# Varying the interface of a nanobody against a STAS domain protein

The starting design is a 118-residue nanobody (VHH), modelled against a mostly helical surface of a STAS domain-containing protein from Larsenimonas. All structures here are predictions, and each effect comes from comparing those predictions, with nothing measured.

Target sequence: MAESLFSRDGIELTAGDGRLCIAGAPDFDHAADLRNEGVEYLKTLEQGSRLTLDAEGVTNASSATLSVLLEWLRTANAASLEVAGVMLSPTLRGLATVTALDEVFDSV

Starting nanobody: QVQLVESGGGLVQAGGSLRLSCAASRSISGLVSMGWYRQAPGKQRELVADILLGGILNYADSVKGRFTIARDNAKNTAYLQMNSLKPEDTAVYYCNALILAKGLEDLWGQGTQVTVSS

In silico complex, binder last:
Amino acid sequence: MAESLFSRDGIELTAGDGRLCIAGAPDFDHAADLRNEGVEYLKTLEQGSRLTLDAEGVTNASSATLSVLLEWLRTANAASLEVAGVMLSPTLRGLATVTALDEVFDSV
Amino acid sequence: QVQLVESGGGLVQAGGSLRLSCAASRSISGLVSMGWYRQAPGKQRELVADILLGGILNYADSVKGRFTIARDNAKNTAYLQMNSLKPEDTAVYYCNALILAKGLEDLWGQGTQVTVSS
């Protein structure tokens, strides 16, 4: 069962079964809370667990979301989690491409 | 191995300004982000500001409008301009670079103390 870690201003962060899912239109006012809540969830996972980061529900060109995803990947690396993928909405994919962050997310 | 060296910390009165510098010993291949974290006594280390590939800037809510991050690629240096300093900004400030090599790797500086007196 997915658990809500953050729900405010139309932004939802849910976690469960090795998935972190973020939806809505996050901006930098929300980035610290989203970052921290996801990090706390990742710390509960056993070494070697599979992890999917799912941002397909993000509706804006959210650089805050890209920053949060990077911190979650740093945490996953440090915790020796097996990242199965990073899923971006079309709008986020466009932002990642023009900033060259798409290669970072696709190489994990 | 690339090394990060911080400078510019010190003691300043509330309302004052400081400029931190973080110099990399050589250009950084695979650079994904470069930025600053801070850790106050008894607290967890927290992001202050970073600059990602493509020039995306992130700031902690507590420093927005007061701190400005910039990078000079020709000098392999990141700068953090800290204005309107508050006692709550007192912490050790660490430079960080995130790189993509075989995987994501962190480079950390040694830290520089910033103390803001009331």

Residues are numbered sequentially along each chain, without an antibody numbering scheme.

The nanobody lies across a target helix that carries Ser67, Leu70, Glu71, Leu73, Arg74 and Asn77. From CDR1, Val32 rests on the target's Leu70 and Val104. In CDR2, Leu52 covers the target's Ser67, Leu70 and Leu101, Leu53 meets its Ala100 and Leu101, and Ile56 and Asn58 reach toward its Ser63 and Ser67. CDR3 sets Leu98 against target Arg74, Leu100 against Val104 and Leu104 against Leu73, while Asp106 forms a salt bridge with Arg74. The framework also takes part, with Tyr37 hydrogen-bonding to the target's Glu71 and Arg74.

Every replacement is made in the nanobody. Each variant is built from, and compared with, the best design so far, called the parent.

## Leu57→Ala and Asp106→Ser

With Leu57→Ala in CDR2 and Asp106→Ser in CDR3, the variant ranks far lower than the starting design. In the parent, Leu57 only grazes the target's Phe28, while Asp106 pairs with its Arg74. The replacements remove a nonpolar side chain and a negative charge together, and the variant cannot be placed reliably on the target. This comparison cannot tell which loss matters, and neither replacement is kept.

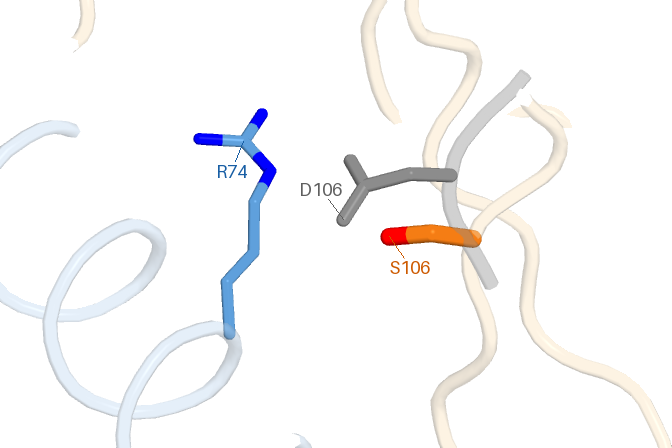
Asp106→Ser beside target Arg74, with the old side chain in gray, the new one in orange and the target's residues in blue. In every panel, a dashed line is a polar contact in that particular model; only those that persist from model to model count as bonds in the text.

## Leu100→Trp and Leu104→Tyr

The CDR3 pair Leu100→Trp and Leu104→Tyr is expected to reduce affinity. Leu100 normally rests on the target's Val104. Leu104 lies against its Leu73 and makes a backbone hydrogen bond to its Asn77. Two large rings so close together may be hard to accommodate, but the variant's position is too uncertain to show a particular clash. The parent stays.

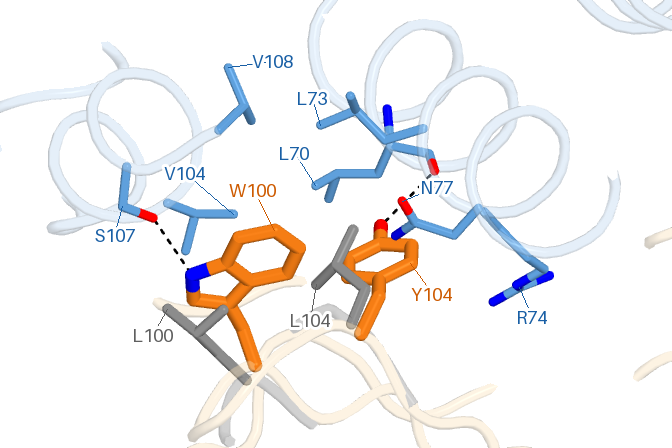
Leu104→Tyr and Leu100→Trp, with target residues including Leu73, Asn77 and Val104.

## Ile56→Pro

Computed binding goes down with Ile56→Pro in CDR2. The isoleucine sits against the target's Ser63 and Thr99, whereas the proline variant has no dependable binding mode. Proline reaches less far, restricts the backbone and lacks an amide hydrogen, so it could either lose that packing or distort the loop. Ile56 is retained.

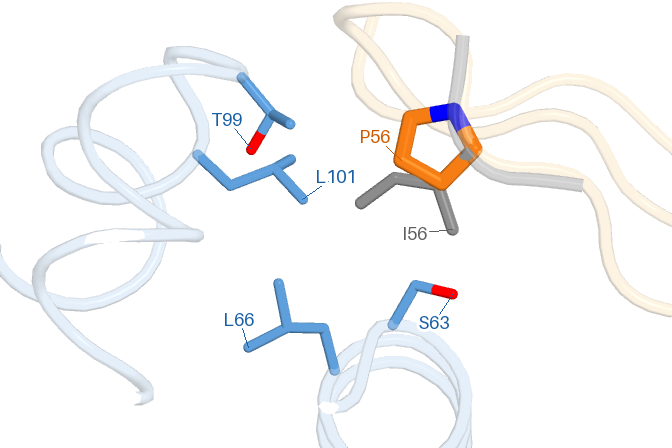
Ile56→Pro near target Ser63, Leu66, Thr99 and Leu101.

## Asp50→Thr and Leu104→Trp

Combining Asp50→Thr in CDR2 with Leu104→Trp in CDR3 leaves the ranking about level. Position 50 makes no consistent contact with either side chain. Trp104 keeps contact with the target's Leu73 and spreads onto Leu70, Val104 and Val108, and it packs against Asn77 in place of the former backbone hydrogen bond.

There is evidently room for a large ring here, yet the wider footprint brings no net gain in this pairing. The lost hydrogen bond or the change at position 50 might offset it. The parent is unchanged.

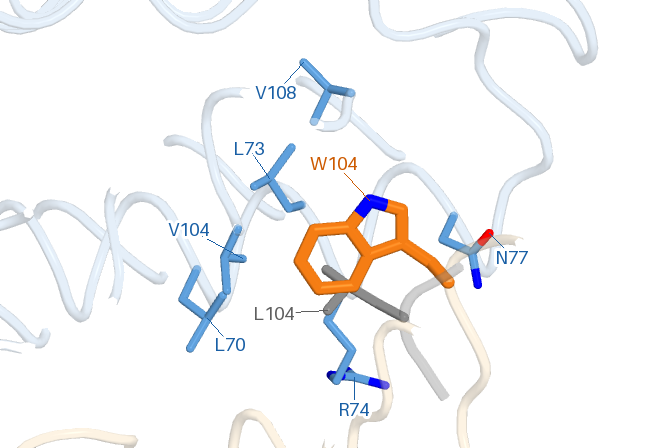
Leu104→Trp among target Leu70, Leu73, Asn77, Val104 and Val108.

## Asp106→Ser

On its own, Asp106→Ser leaves computed binding essentially unchanged. The salt bridge to the target's Arg74 disappears, and serine hardly reaches that residue. Ion pairs often contribute little overall, because both partners must give up favorable contacts with water to form them.

This also clarifies the first variant, whose large drop probably involves Leu57→Ala, alone or in combination. That leucine may support the shape of CDR2 despite its faint contact with the target. With nothing gained from serine, Asp106 stays.

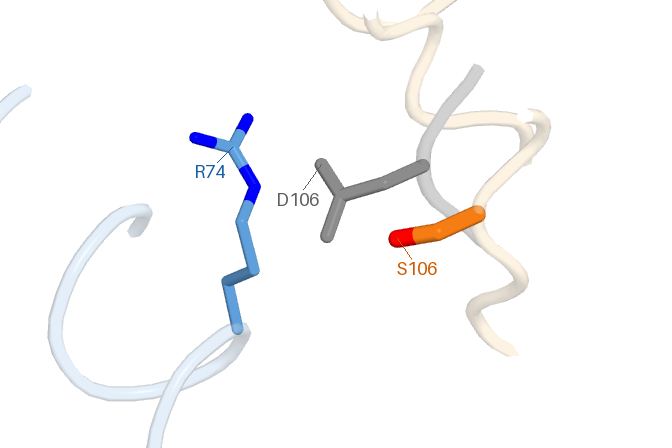
Asp106→Ser next to target Arg74.

## Leu100→Phe

The CDR3 variant Leu100→Phe ranks about the same as the parent. The ring keeps the contact with the target's Val104 and extends to its Ser107. Elsewhere, the nanobody's Asp106 packs against Arg74, but its Val32 loses touch with target Val104. The gains and losses may simply cancel, and the replacement is not adopted.

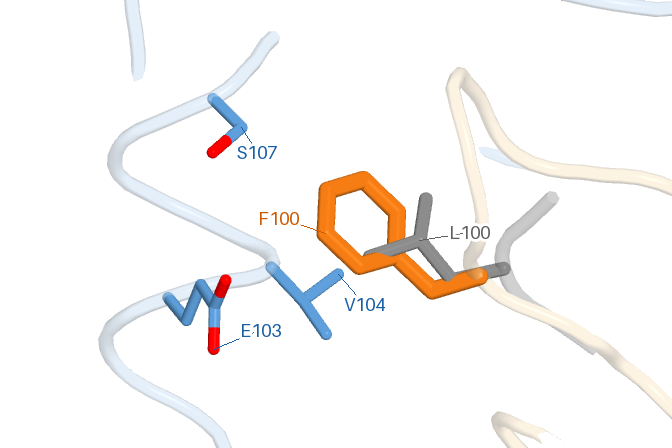
Leu100→Phe beside target Glu103, Val104 and Ser107.

## Gly54→Arg and Leu104→Asp

Together, Gly54→Arg in CDR2 and Leu104→Asp in CDR3 are expected to reduce affinity sharply. In the parent, Gly54 just brushes the target's Thr99 and Leu104 covers its Leu73. The variant finds no convincing position on the target. A carboxylate is a poor partner for a leucine, and a long arginine may not suit a site occupied by glycine. Either could be responsible, and both are dropped.

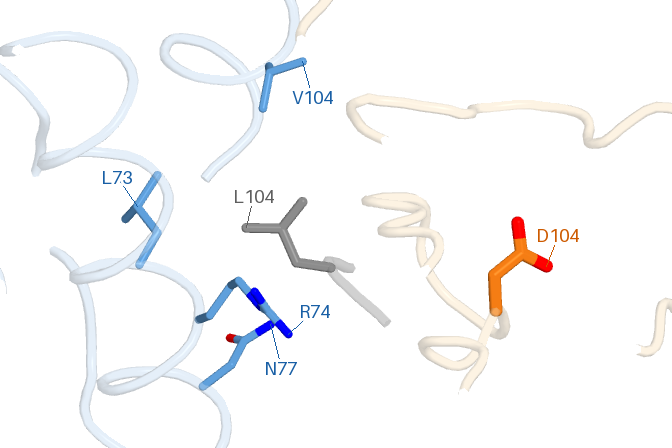
Leu104→Asp, laid onto the parent's pose, with target Leu73, Arg74, Asn77 and Val104.

## Leu98→Arg and Asp106→Glu

Computed binding falls steeply when Leu98→Arg and Asp106→Glu are introduced into CDR3. Both original residues engage the target's Arg74, the leucine by packing and the aspartate by charge. Arg98 would bring a positive charge up to another positive charge, while Glu106 keeps its charge but lengthens the side chain. Repulsion is a plausible cause, although the two changes are not separated and the modelled complex is unreliable. The parent stands.

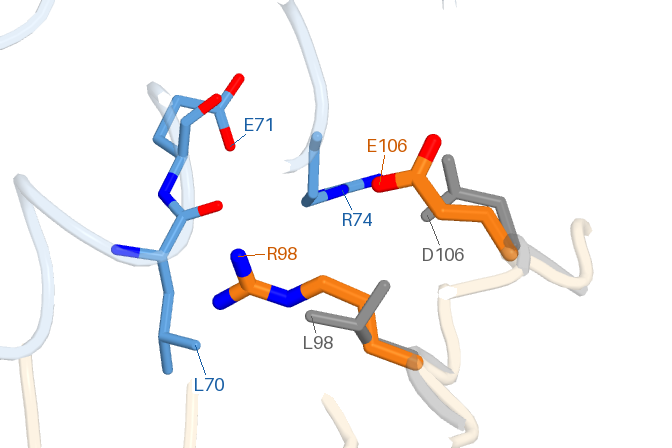
Leu98→Arg and Asp106→Glu, laid onto the parent's pose, near target Leu70, Glu71 and Arg74.

## Leu53→Asp and Asn58→Trp

A variant carrying Leu53→Asp and Asn58→Trp, both in CDR2, ranks much lower. Leu53 lies on the target's Ala100 and Leu101, and Asn58 touches its Phe28 and hydrogen-bonds to its Ser67. One replacement puts a short acid on a nonpolar surface, and the other puts a bulky ring in a small polar residue's place. No trustworthy pose emerges to distinguish their effects, and neither is carried forward.

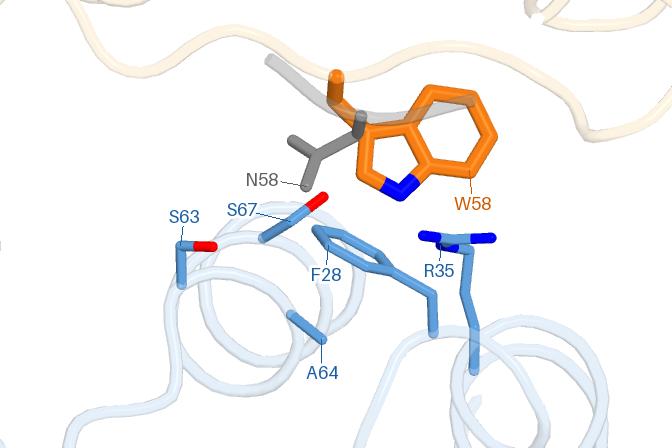
Asn58→Trp with target residues including Phe28, Ser63 and Ser67.

## Leu53→Arg

The single CDR2 replacement Leu53→Arg is expected to enhance affinity greatly. Arginine preserves leucine's packing on the target's Ala100 and Leu101, then adds a hydrogen bond to the Ala100 backbone and a salt bridge with Glu103. Its two parts seem well matched to this site: the hydrocarbon stem covers nonpolar surface, and the charged tip reaches polar partners beyond it.

Other nanobody residues gain contacts too. Ser33 hydrogen-bonds to the target's Arg74, Leu100 meets its Glu103, and Leu104 reaches its Val104. This variant becomes the parent.

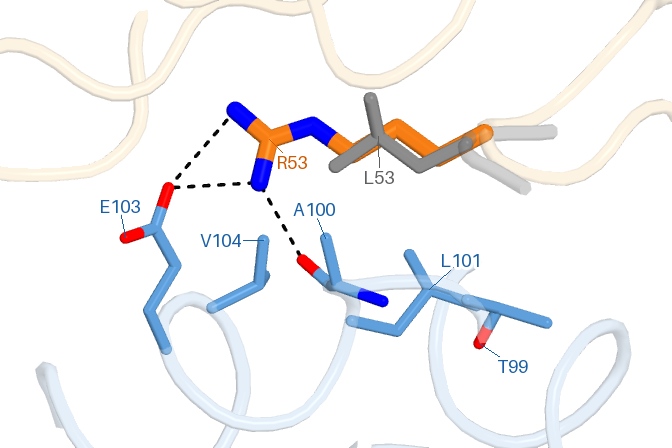
Leu53→Arg against target Ala100, Leu101 and Glu103.

## Asn58→His and Leu100→Asn

Against this parent, Asn58→His in CDR2 with Leu100→Asn in CDR3 ranks lower. His58 keeps the hydrogen bond to the target's Ser67 and adds packing there and on Ser63. Asn100 still touches target Val104 and hydrogen-bonds to Ser107, but no longer rests on Glu103.

In the framework, Lys64 loses its hydrogen bond to the backbone of target Phe28, and Asp61 comes close to the similarly charged target Asp29. These shifts, or the loss of a nonpolar side chain at position 100, may outweigh the new contacts. Both replacements are set aside.

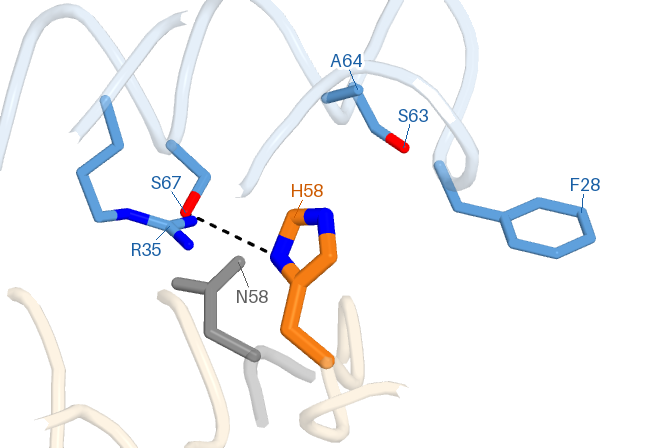
Asn58→His near target Phe28, Ser63 and Ser67.

## Gly54→Glu

With Gly54→Glu in CDR2, computed binding goes down. Glutamate packs against the target's Thr99, which glycine only skims, so the contacts do not explain the decline. Glycine can adopt backbone angles that strain other residues, and the loop may need that freedom next to Arg53. Gly54 remains.

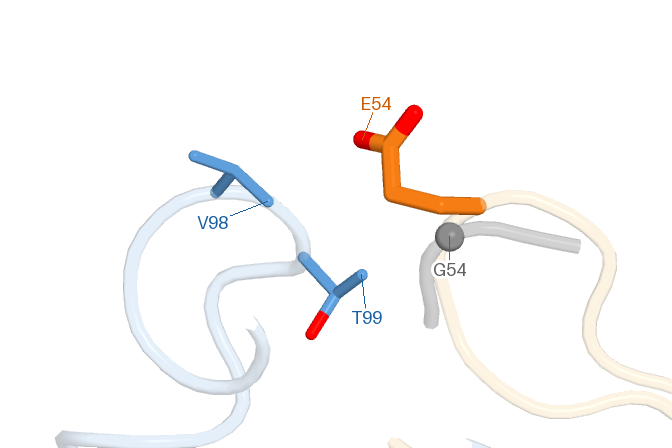
Gly54→Glu beside target Val98 and Thr99.

## Leu52→Ile and Ile99→Leu

Making Leu52→Ile in CDR2 and Ile99→Leu in CDR3 is expected to enhance affinity. In the current parent, Leu52 touches the target's Ser67 and Leu70, and isoleucine adds Leu101 to these. Position 99 has no lasting contact before or after, and the nanobody's Asn58 loses its hydrogen bond to Ser67.

Moving the side-chain branch at position 52 may improve the fit between the two target leucines, but an indirect effect of Leu99 on CDR3 cannot be excluded. Both replacements pass into the new parent.

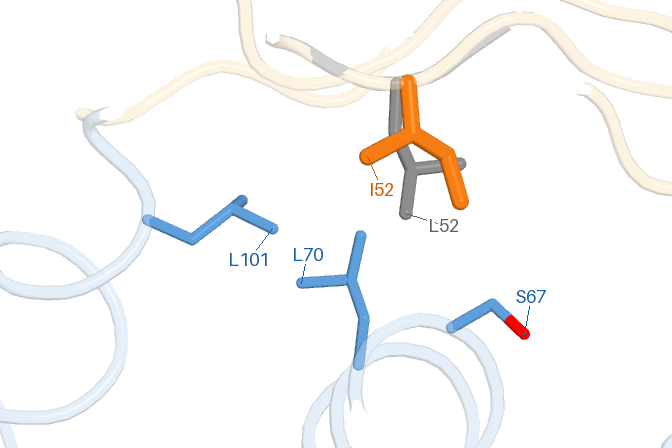
Leu52→Ile against target Ser67, Leu70 and Leu101.

## Gly54→Asn and Leu104→Val

The pairing of Gly54→Asn in CDR2 and Leu104→Val in CDR3 ranks far below the parent. Asn54 gains packing on the target's Thr99 and a hydrogen bond to the backbone of its Val98. The shorter valine at position 104 still touches target Leu73, but loses both the contact with target Val104 and the backbone hydrogen bond to Asn77. The nanobody's Gly103 forms a new backbone hydrogen bond to target Ser107.

A loosened CDR3 could account for the drop, as could the loss of glycine, since every variant that replaces Gly54 ranks lower. Neither change is kept.

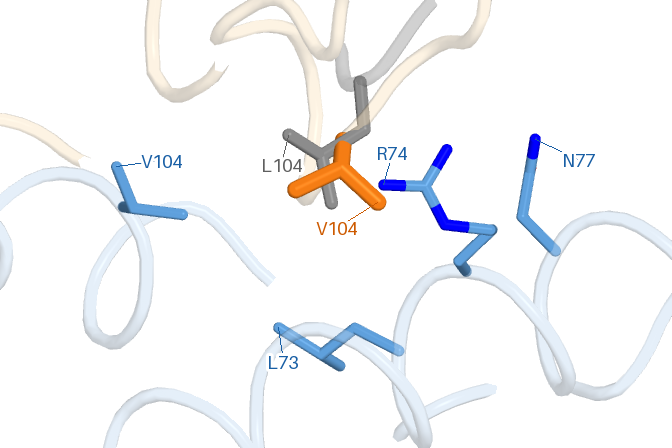
Leu104→Val with target Leu73, Arg74, Asn77 and Val104.

## Arg53→Asn and Leu100→Met

For Arg53→Asn in CDR2 combined with Leu100→Met in CDR3, computed binding goes down a long way. Asparagine scarcely reaches the target's Thr99, Ala100 and Leu101, and it makes neither the backbone hydrogen bond nor the salt bridge with Glu103. Met100 stays on target Val104 and trades Glu103 for Ser107. The losses at position 53 look the likelier cause, though methionine may contribute. The parent is retained.

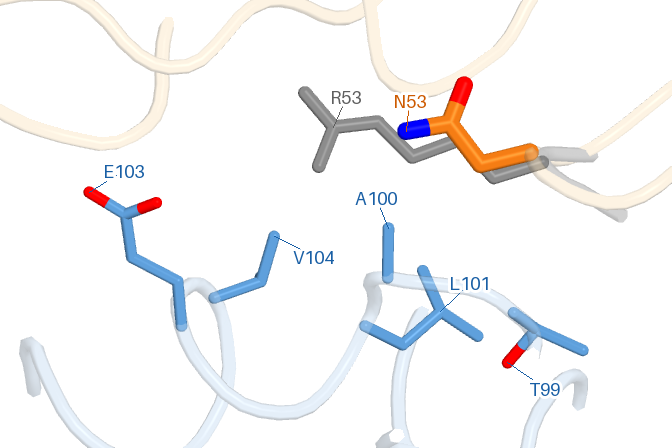
Arg53→Asn near target Thr99, Ala100, Leu101 and Glu103.

## Arg53→Asp and Asn96→Asp

A large reduction in affinity is expected from Arg53→Asp in CDR2 together with Asn96→Asp in CDR3. Asp53 gives up all of arginine's interactions and only grazes the target's Thr99. Asp96 turns a hydrogen bond with target Arg74 into a salt bridge, and the nanobody's Asn58 regains its bond to Ser67, but its Asp50 now lies near the target's negatively charged Glu71. Whatever the new salt bridge offers, the pair as a whole loses, probably in large part through the missing arginine. The variant is discarded.

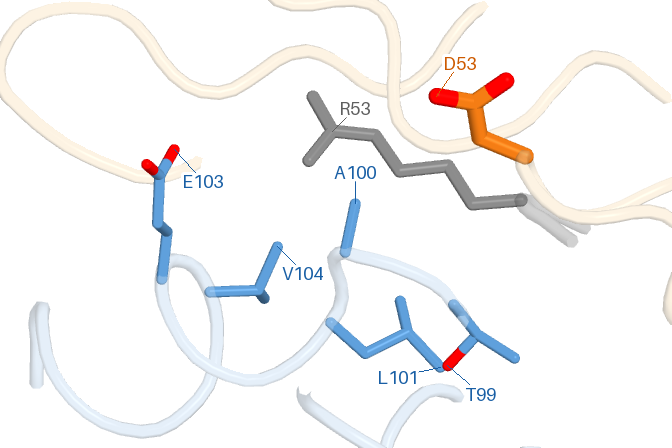
Arg53→Asp with target Thr99, Ala100, Leu101 and Glu103.

## Arg53→Ile

The CDR2 replacement Arg53→Ile, made alone, ranks much lower. Isoleucine still packs on the target's Ala100 and Leu101, but cannot hydrogen-bond to the Ala100 backbone or pair with Glu103. This mirrors the earlier comparison with leucine and suggests that arginine's advantage lies in its polar tip, since both nonpolar residues cover the same patch and fall well short. Arg53 stays.

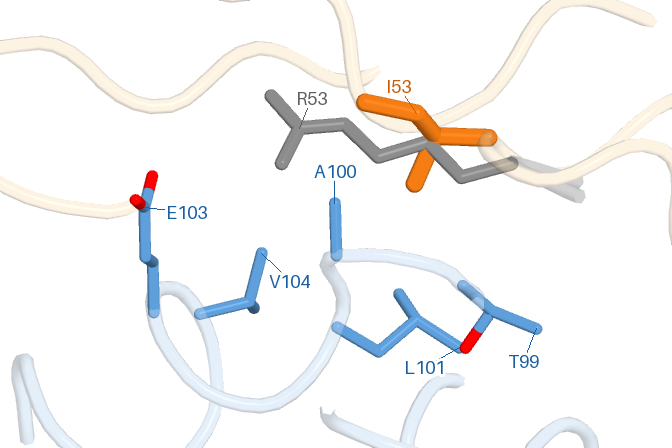
Arg53→Ile beside target Ala100, Leu101 and Glu103.

## Leu98→Asp

In CDR3, Leu98→Asp is expected to reduce affinity. The parent's leucine packs against the target's Leu70 and Arg74. Aspartate exchanges that packing for a salt bridge with Arg74, while the nanobody's Asp106 loses its own bridge to the same residue. In effect, an ion pair moves and a nonpolar contact disappears, which probably explains the net loss. The replacement is not taken up.

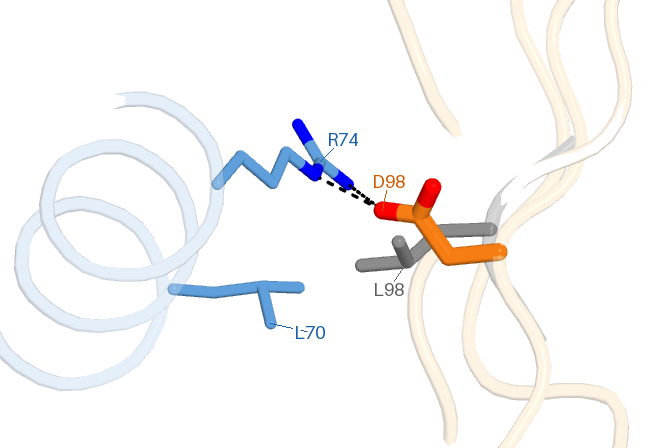
Leu98→Asp near target Leu70 and Arg74.

## Leu98→Phe

Computed binding goes up with Leu98→Phe in CDR3. Phenylalanine meets the same target residues as leucine, Leu70 and Arg74, so the identity of its partners does not explain the gain. A broad ring may cover Leu70 more fully, and aromatic faces can interact favorably with arginine's flat, charged end.

Nearby, the nanobody's Tyr37 gains packing on target Glu71 and its Leu100 reaches Ser107, while both Leu100 and Leu104 lose contact with target Val104. Phe98 is carried forward.

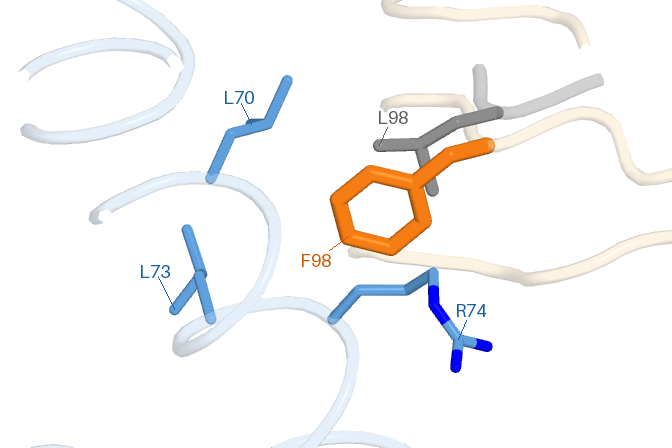
Leu98→Phe against target Leu70, Leu73 and Arg74.

## The final design

The best design overall carries Leu52→Ile, Leu53→Arg, Leu98→Phe and Ile99→Leu. It ranks far higher than the starting nanobody, and its interface is predicted with confidence.

Final nanobody: QVQLVESGGGLVQAGGSLRLSCAASRSISGLVSMGWYRQAPGKQRELVADIIRGGILNYADSVKGRFTIARDNAKNTAYLQMNSLKPEDTAVYYCNAFLLAKGLEDLWGQGTQVTVSS

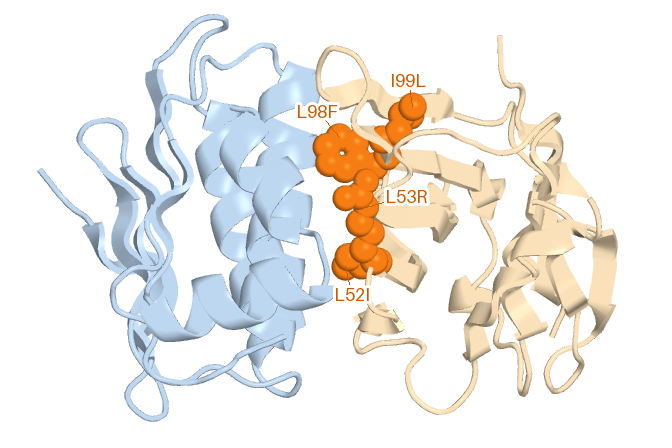
The whole final complex, with the target in pale blue, the nanobody in pale orange and the side chains that differ from the start as orange spheres.

## What this target wants from a binder

The predictions favor arginine at nanobody position 53 most strongly. It can lie across the target's Ala100 and Leu101 while reaching the Ala100 backbone and Glu103. Variants with nonpolar or short polar residues there rank far lower.

Around the target's Leu70, they favor nonpolar cover. Val32 contributes throughout, and Ile52 is part of a favored pair with Leu99. At position 98, phenylalanine is preferred to leucine, and leucine to aspartate. Target Arg74 is held by Phe98, Tyr37 and Asp106, but a salt bridge to it appears less valuable than the packing at position 98.

At positions 100 and 104, no variant improves on leucine, although some aromatic replacements are tolerated. Leu104 covers the target's Leu73 and keeps the backbone hydrogen bond to Asn77.

The predictions argue against replacing Gly54, putting proline at position 56 or placing a charge at position 98. Evidence from paired replacements also suggests caution about shortening Leu57 or Leu104. Extra contacts alone often bring no computed gain, and the favored changes keep the existing nonpolar packing while building on it.